Side-chain swaps in a minibinder against a bacterial ferredoxin-type protein

The surface this binder covers consists of a helix and neighbouring loops on a bacterial 2Fe-2S ferredoxin-type domain-containing protein. The binder, 84 residues long, meets it mainly through its second and third helices.

Target sequence: MPDITFLLPDGTEQGFEAPEGVSLMQAATGYGVPGIVADCGGAATCATCHVYVDPAWIGRLPPPEADELERLEFTASERRPTSRLSCRVPLTADLQGLVVQVPDEQW

Starting binder: DNPFMREVNRFIREVRREPTYRVMMSVTIRFPGLVAANSRGMSRRSKDRIKEYLHRMRRIVKRGGSAEDYIRNMREIARIVENN

Folding the sequences together gives this model.
Amino acid sequence: MPDITFLLPDGTEQGFEAPEGVSLMQAATGYGVPGIVADCGGAATCATCHVYVDPAWIGRLPPPEADELERLEFTASERRPTSRLSCRVPLTADLQGLVVQVPDEQW
Amino acid sequence: DNPFMREVNRFIREVRREPTYRVMMSVTIRFPGLVAANSRGMSRRSKDRIKEYLHRMRRIVKRGGSAEDYIRNMREIARIVENN
């Protein structure tokens, strides 16, 4: 179970161990991370699960597919090179110690 | 028959039927995904224009603004998508 840290907009952190095989979004909502709306429930039809992945970890993630890239254009917070939709980040053992930043707004 | 415009019109009817904070917030959360799904091949300039209208919609809901102004911004986005 990888350890995951969410950096919150108010400067605090929320960390927890999460099961492999679920998405980063599912882990975040299950542990009550504030600022992840996830309106579509992980169907990738919304843009409300946006996170910024720490640069040290971005290369360990599968590359975003075209539909994710399209959704990232219209997120409420600024798109950065490290932007991902957390519903498209599967949790694996490779992601032990993963750090992500929660954007200021999801809508 | 245009599936994109059918969905846009459903959102507009939803807001007109019940022009409350809750309904406009719900549409604001769902509408960008519909736009993104119809944005393939769109120019950078058009995407930037859409992003500005989306920001205006968000501000209207958060400040308690007019539902008619909100709908006007949705229609401007729809026009950009259709002209692409």
């Amino acid at each position: 179970m990888p350890d995951i840290t969410f950096l919150l907009p108010d400067g605090t952190e929320q960390g927890f161990e999460a099961p492999e095989g679920v998405s980063l979004m599912q882990a975040a909502t299950g542990y009550g991370v504030p600022g992840i709306v996830a309106d579509c429930g992980g169907a990738a039809t919304c843009a409300t699960c946006h996170v910024y992945v720490d640069p040290a970890w971005i290369g360990r993630l599968p590359p975003p597919e075209a539909d994710e890239l399209e959704r990232l254009e219209f997120t409420a917070s600024e798109r950065r090179p490290t932007s991902r939709l957390s519903c498209r980040v599967p949790l694996t053992a490779d992601l032990q110690g993963l750090v992500v930043q929660v954007p200021d707004e999801q809508w | 028959d245009n599936p994109f415009m059918r969905e846009v019109n459903r959102f507009i009817r939803e807001v007109r039927r019940e022009p409350t904070y809750r309904v406009m917030m719900s549409v604001t959360i769902r509408f960008p995904g519909l736009v993104a799904a119809n944005s393939r091949g769109m120019s950078r300039r058009s995407k930037d224009r859409i992003k500005e209208y989306l920001h205006r919609m968000r501000r209207i809901v958060k400040r308690g603004g007019s539902a008619e102004d909100y709908i006007r911004n949705m229609r401007e986005i729809a026009r950009i998508v259709e002209n692409n």

The target's helix presents E70, R71, E73 and F74, while its loops supply D39, A76, E105 and the terminal W107. All structures and binding effects here come from computer prediction, not measurement. Each variant makes its swaps in the binder, beginning from the best design so far.

Problem: Binder R44, in helix 3, forms a salt bridge with target E73. Which way does predicted affinity move with R44F?

Solution: Downward. Phenylalanine finds no steady partner on the target, so the lost charge pair is the likely cost.

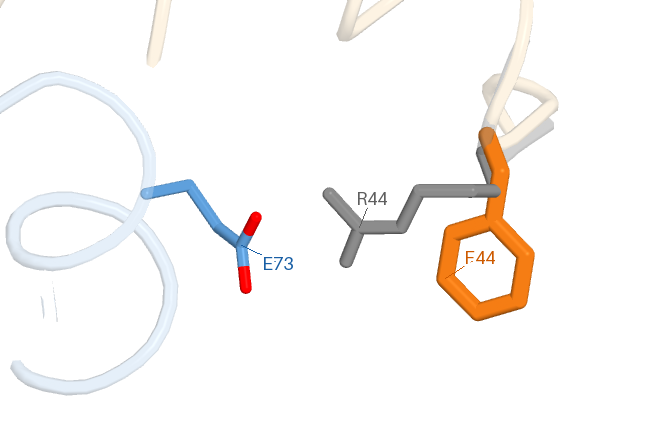
R44F beside target E73, with the old side chain gray, the new one orange and the target blue. Each close-up shows one of several predicted models, with close polar atoms joined by dashes; the text counts only contacts that most of the models share.

Problem: Binder V35 rests on target F74, while binder R58 hydrogen-bonds to that residue's backbone and lies against target A76 and W107. Indicate whether V35F with R58L raises, lowers or preserves predicted binding.

Solution: It lowers it sharply, and the binder can no longer be placed reliably. Crowding at 35 or leucine's inability to make the hydrogen bond could be responsible.

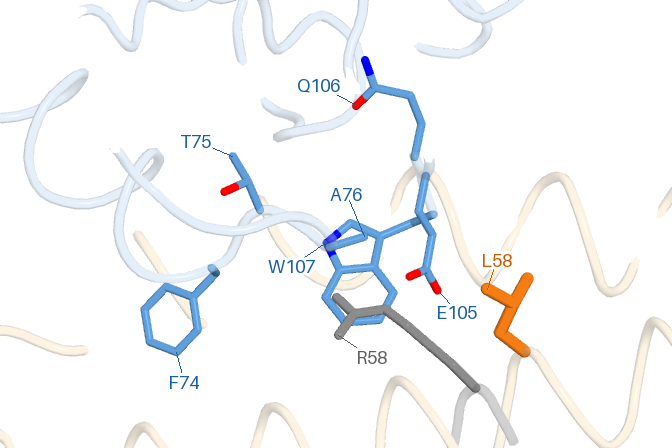
R58L with target F74, A76, E105 and W107.

Problem: Binder D1 has no steady target contact, and M25, in helix 2, touches target W107. What does D1E with M25K do to predicted affinity?

Solution: It raises it, and both swaps carry forward. E1 still has no partner and K25 still meets target W107, so the contacts do not explain the gain.

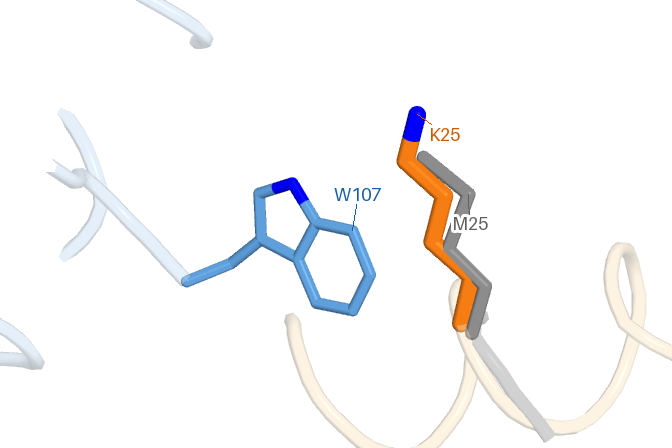
M25K beside target W107.

Problem: In binder helix 3, I50 touches target F74 and V61 touches target W107. How is I50H with V61L predicted to fare against the best design so far?

Solution: Far worse. H50 still meets target F74, but L61 only grazes target W107, and binder Y21, T28 and I29 lose that tryptophan. A polar ring at 50 or a longer chain at 61 may disturb the hydrophobic fit.

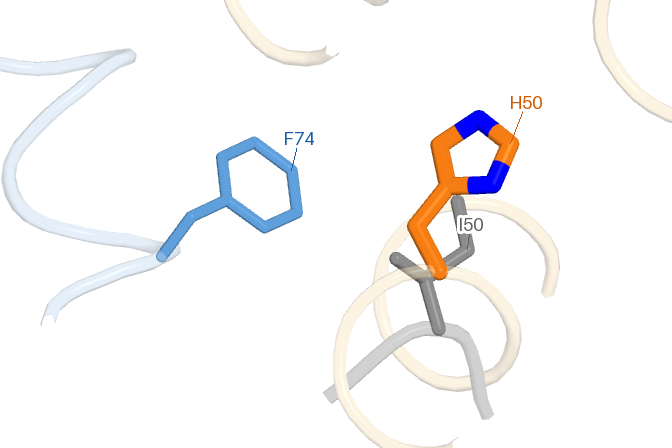
I50H beside target F74.

Problem: Binder K47, in helix 3, lies against target F74. In which direction does K47I move computed affinity?

Solution: Upward, and the swap is kept. I47 touches target E73 and F74, although binder K51 loses a salt bridge to that glutamate. A branched hydrocarbon probably suits the aromatic ring better than lysine does.

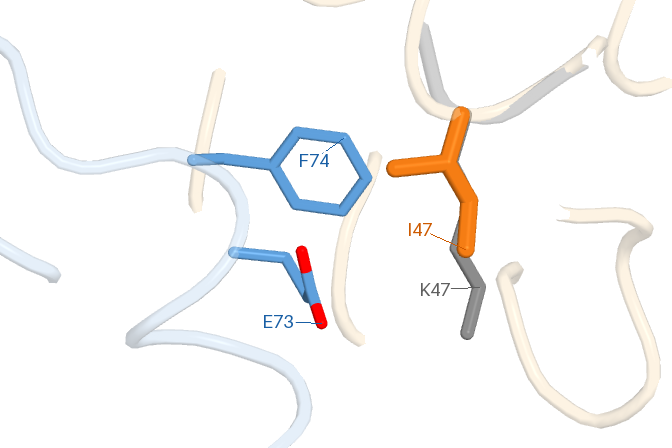
K47I with target E73 and F74.

Problem: Binder R58, in helix 3, links the target's F74 backbone, A76 and W107. Does R58H raise, lower or preserve modelled binding?

Solution: It lowers it greatly. H58 touches target W107 and hydrogen-bonds to its backbone instead. Binder A36, L54 and K62 lose their links to target E70, F74 and E105, respectively. Histidine seems too short to span the site as arginine does.

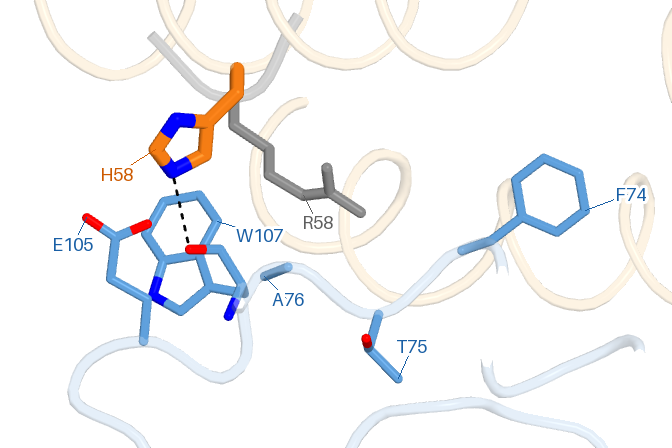
R58H with target F74, A76, E105 and W107.

Problem: Binder R30, in helix 2, only brushes target D39. What does R30Y do to expected affinity?

Solution: It reduces it. Tyrosine hydrogen-bonds to the backbone of target D39 and rests against target D39 and C40. These added contacts leave the decline unexplained.

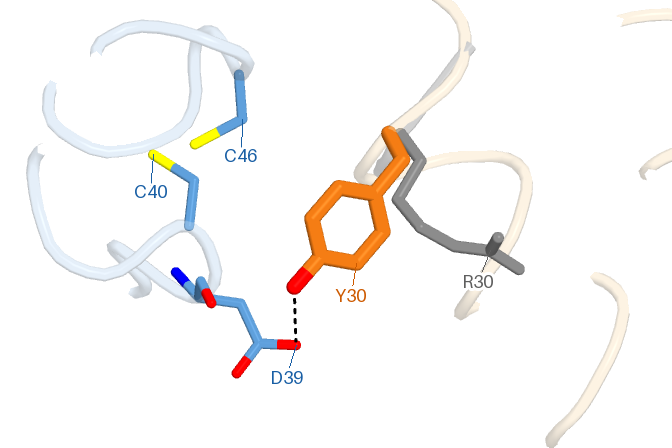
R30Y with target D39, C40 and C46.

Problem: Binder loop residue R40 forms a salt bridge with target E70, and binder R58 bonds to the target's F74 backbone. How does R40H with R58Y compare in predicted binding?

Solution: It fares worse. H40 makes a hydrogen bond in place of the salt bridge, and binder A36 loses target E70. Y58 keeps target A76 and W107 but lacks the backbone bond. Either altered polar link could contribute.

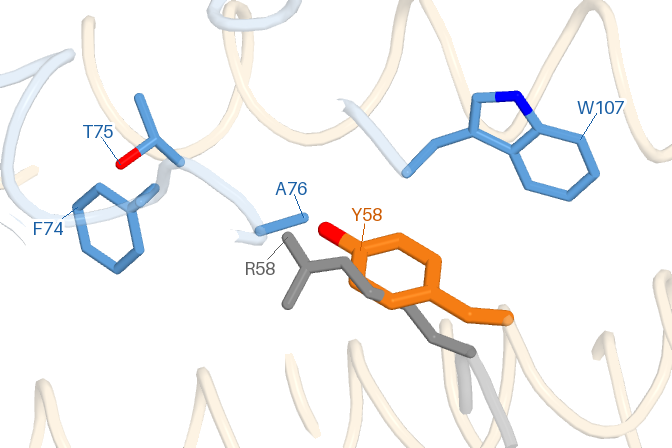
R58Y with target F74, T75, A76 and W107.

Problem: Binder loop residue S39 touches target F74, whose backbone binder R58 holds. Where does predicted affinity go with S39V and R58W?

Solution: Steeply downward. V39 still meets target F74, and W58 meets target A76 and W107 without the backbone bond. Binder V35, A36 and I47 lose target F74, E70 and E73, respectively. This fits a preference for arginine at 58, though S39V may share the blame.

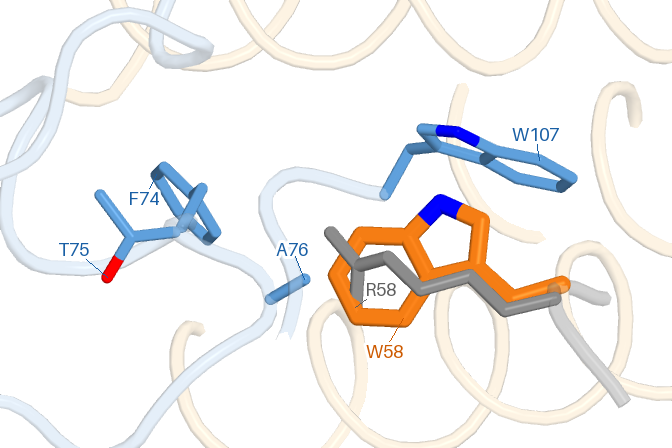
R58W with target F74, T75, A76 and W107.

Problem: Binder K25 lies against target W107. Indicate whether K25M, which restores methionine while E1 stays, raises, lowers or preserves predicted binding.

Solution: It lowers it, which points to lysine as a source of the earlier gain. Methionine also touches the tryptophan, so the difference may be lysine's positive charge near an aromatic ring on an acidic surface.

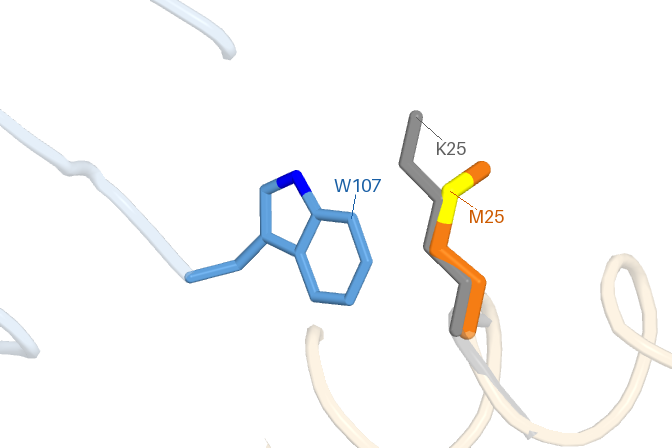
K25M beside target W107.

Problem: Binder I29, in helix 2, contacts target D39, T48 and W107. What does I29P do to computed affinity?

Solution: It reduces it severely. Proline keeps only target D39, while binder Y21 loses target W107 and binder A36 loses target E70. Proline offers less reach and probably distorts the helix as well.

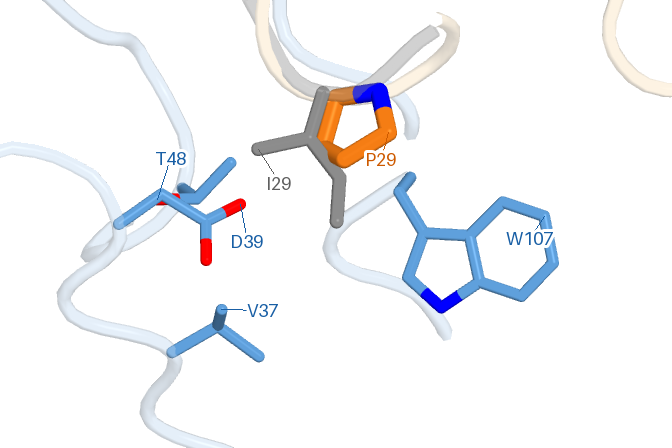
I29P with target V37, D39, T48 and W107.

Problem: Binder G33, in helix 2, scarcely reaches target T45. How is G33A predicted to fare against the best design so far?

Solution: About equally, so glycine stays. The added methyl group meets target T45 and C46, apparently fitting without much benefit.

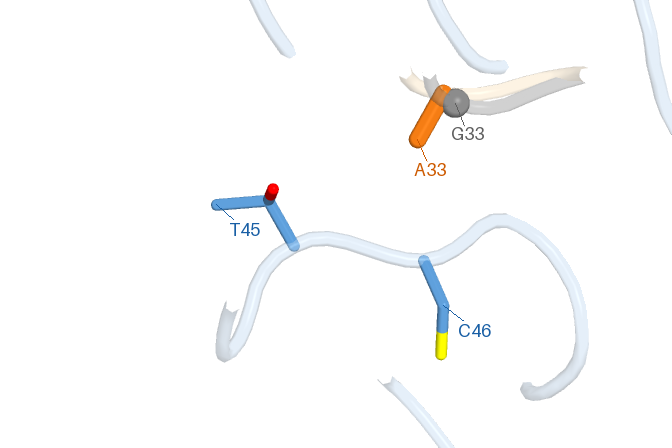
G33A with target T45 and C46.

Problem: Binder K25 sits against target W107. Which way does modelled affinity move with K25Y?

Solution: Far downward. Tyrosine touches the tryptophan, but binder Y21 and T28 lose it, and binder I47 loses target E73. The missing charge or the ring's bulk may be the cause.

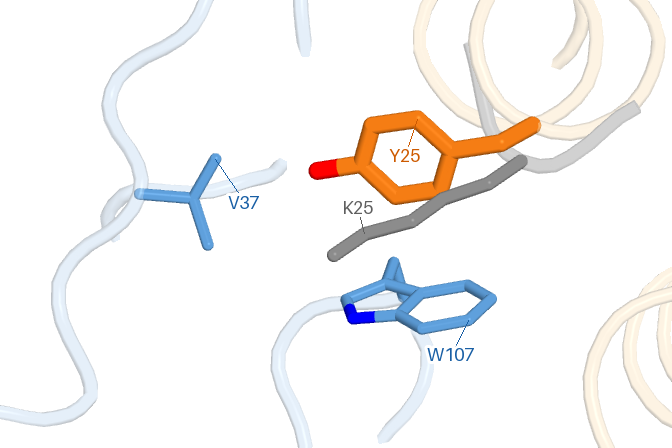
K25Y with target V37 and W107.

Problem: K25F replaces the same binder lysine beside target W107 with a ring lacking a hydroxyl. Does it raise, lower or preserve predicted binding?

Solution: It lowers it greatly. F25 touches the tryptophan, and the same contacts disappear as with tyrosine, suggesting that the hydroxyl is not the trouble.

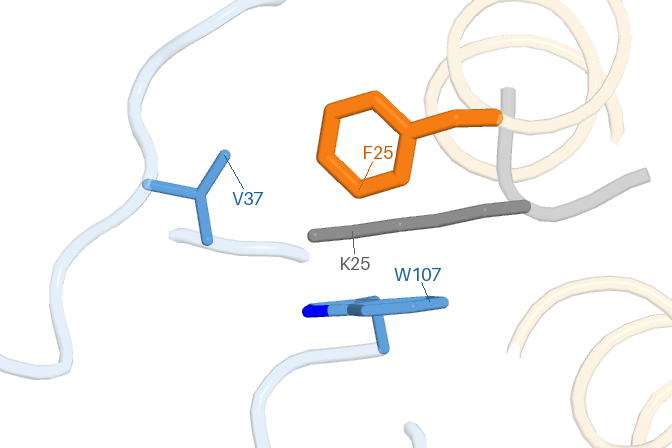
K25F with target V37 and W107.

Problem: Binder V35 touches target F74, and binder R44 pairs with target E73. What does V35G with R44Y do to expected affinity?

Solution: It reduces it sharply, leaving no dependable placement for the binder. Glycine removes a hydrophobic side chain and may loosen helix 2, while tyrosine cannot form the salt bridge. Their shares cannot be separated.

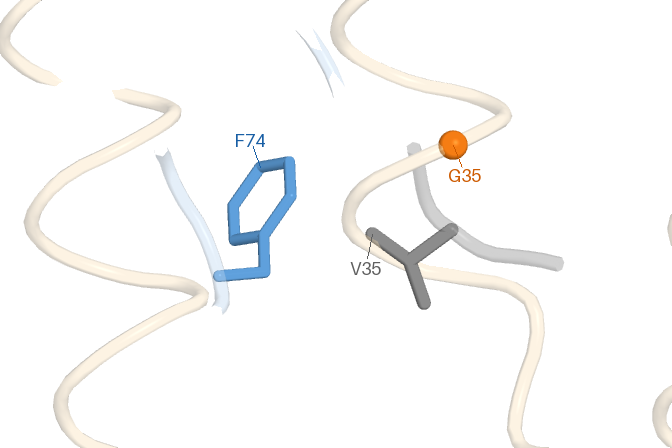
V35G beside target F74, with the variant laid onto the earlier design's pose.

Problem: Binder P32, in helix 2, makes only glancing contact with target F74. How does P32V compare in predicted binding?

Solution: It fares better and carries forward. Valine settles against target F74, although binder I47 loses target E73. Fuller coverage of the ring probably helps, and removing proline may also steady the helix.

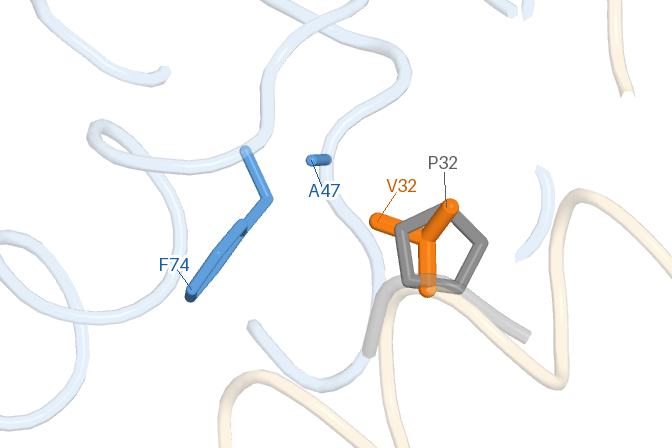
P32V with target A47 and F74.

Problem: With V32 now in the binder, K25 still touches target W107. In which direction does K25Y move predicted affinity here?

Solution: Far downward again. Tyrosine meets target W107 and D39 and hydrogen-bonds to the latter. No neighbouring contacts vanish this time, so losing lysine's charge or flexibility is the more consistent explanation.

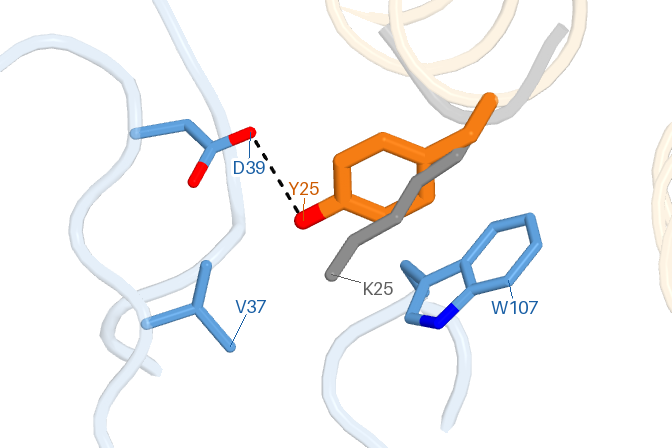
K25Y with target V37, D39 and W107.

The best design overall carries D1E, M25K, P32V and K47I. Its interface is confidently modelled, and its predicted binding is far better than that of the starting design.

Final binder: ENPFMREVNRFIREVRREPTYRVMKSVTIRFVGLVAANSRGMSRRSIDRIKEYLHRMRRIVKRGGSAEDYIRNMREIARIVENN

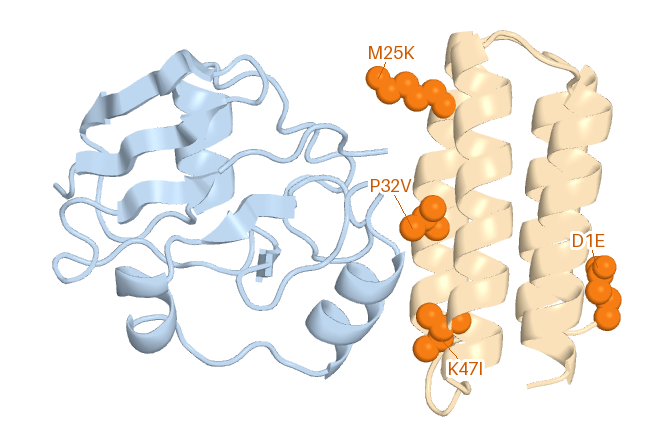
The final complex, with the target pale blue, the binder pale orange and side chains that differ from the start as orange spheres.

The predictions favor a binder that surrounds two aromatic residues of the target. Target F74 is enclosed by binder V32, V35, A36, S39, I47, I50, K51 and L54, with branched hydrophobic side chains preferred at 32 and 47. Target W107 is held by binder Y21, K25, T28, I29, V61 and K62, with lysine at 25 preferred over methionine, tyrosine or phenylalanine.

Binder R58 joins the two patches and bonds to the target's F74 backbone, and every variant replacing it is predicted to bind less well. Around the edge, binder R40, R44 and K62 pair with target E70, E73 and E105, though only R44 is tested alone. The predictions favor keeping these long, positive side chains and avoiding proline at 29, aromatic rings at 25 and tyrosine at 30, even where a swap adds contacts.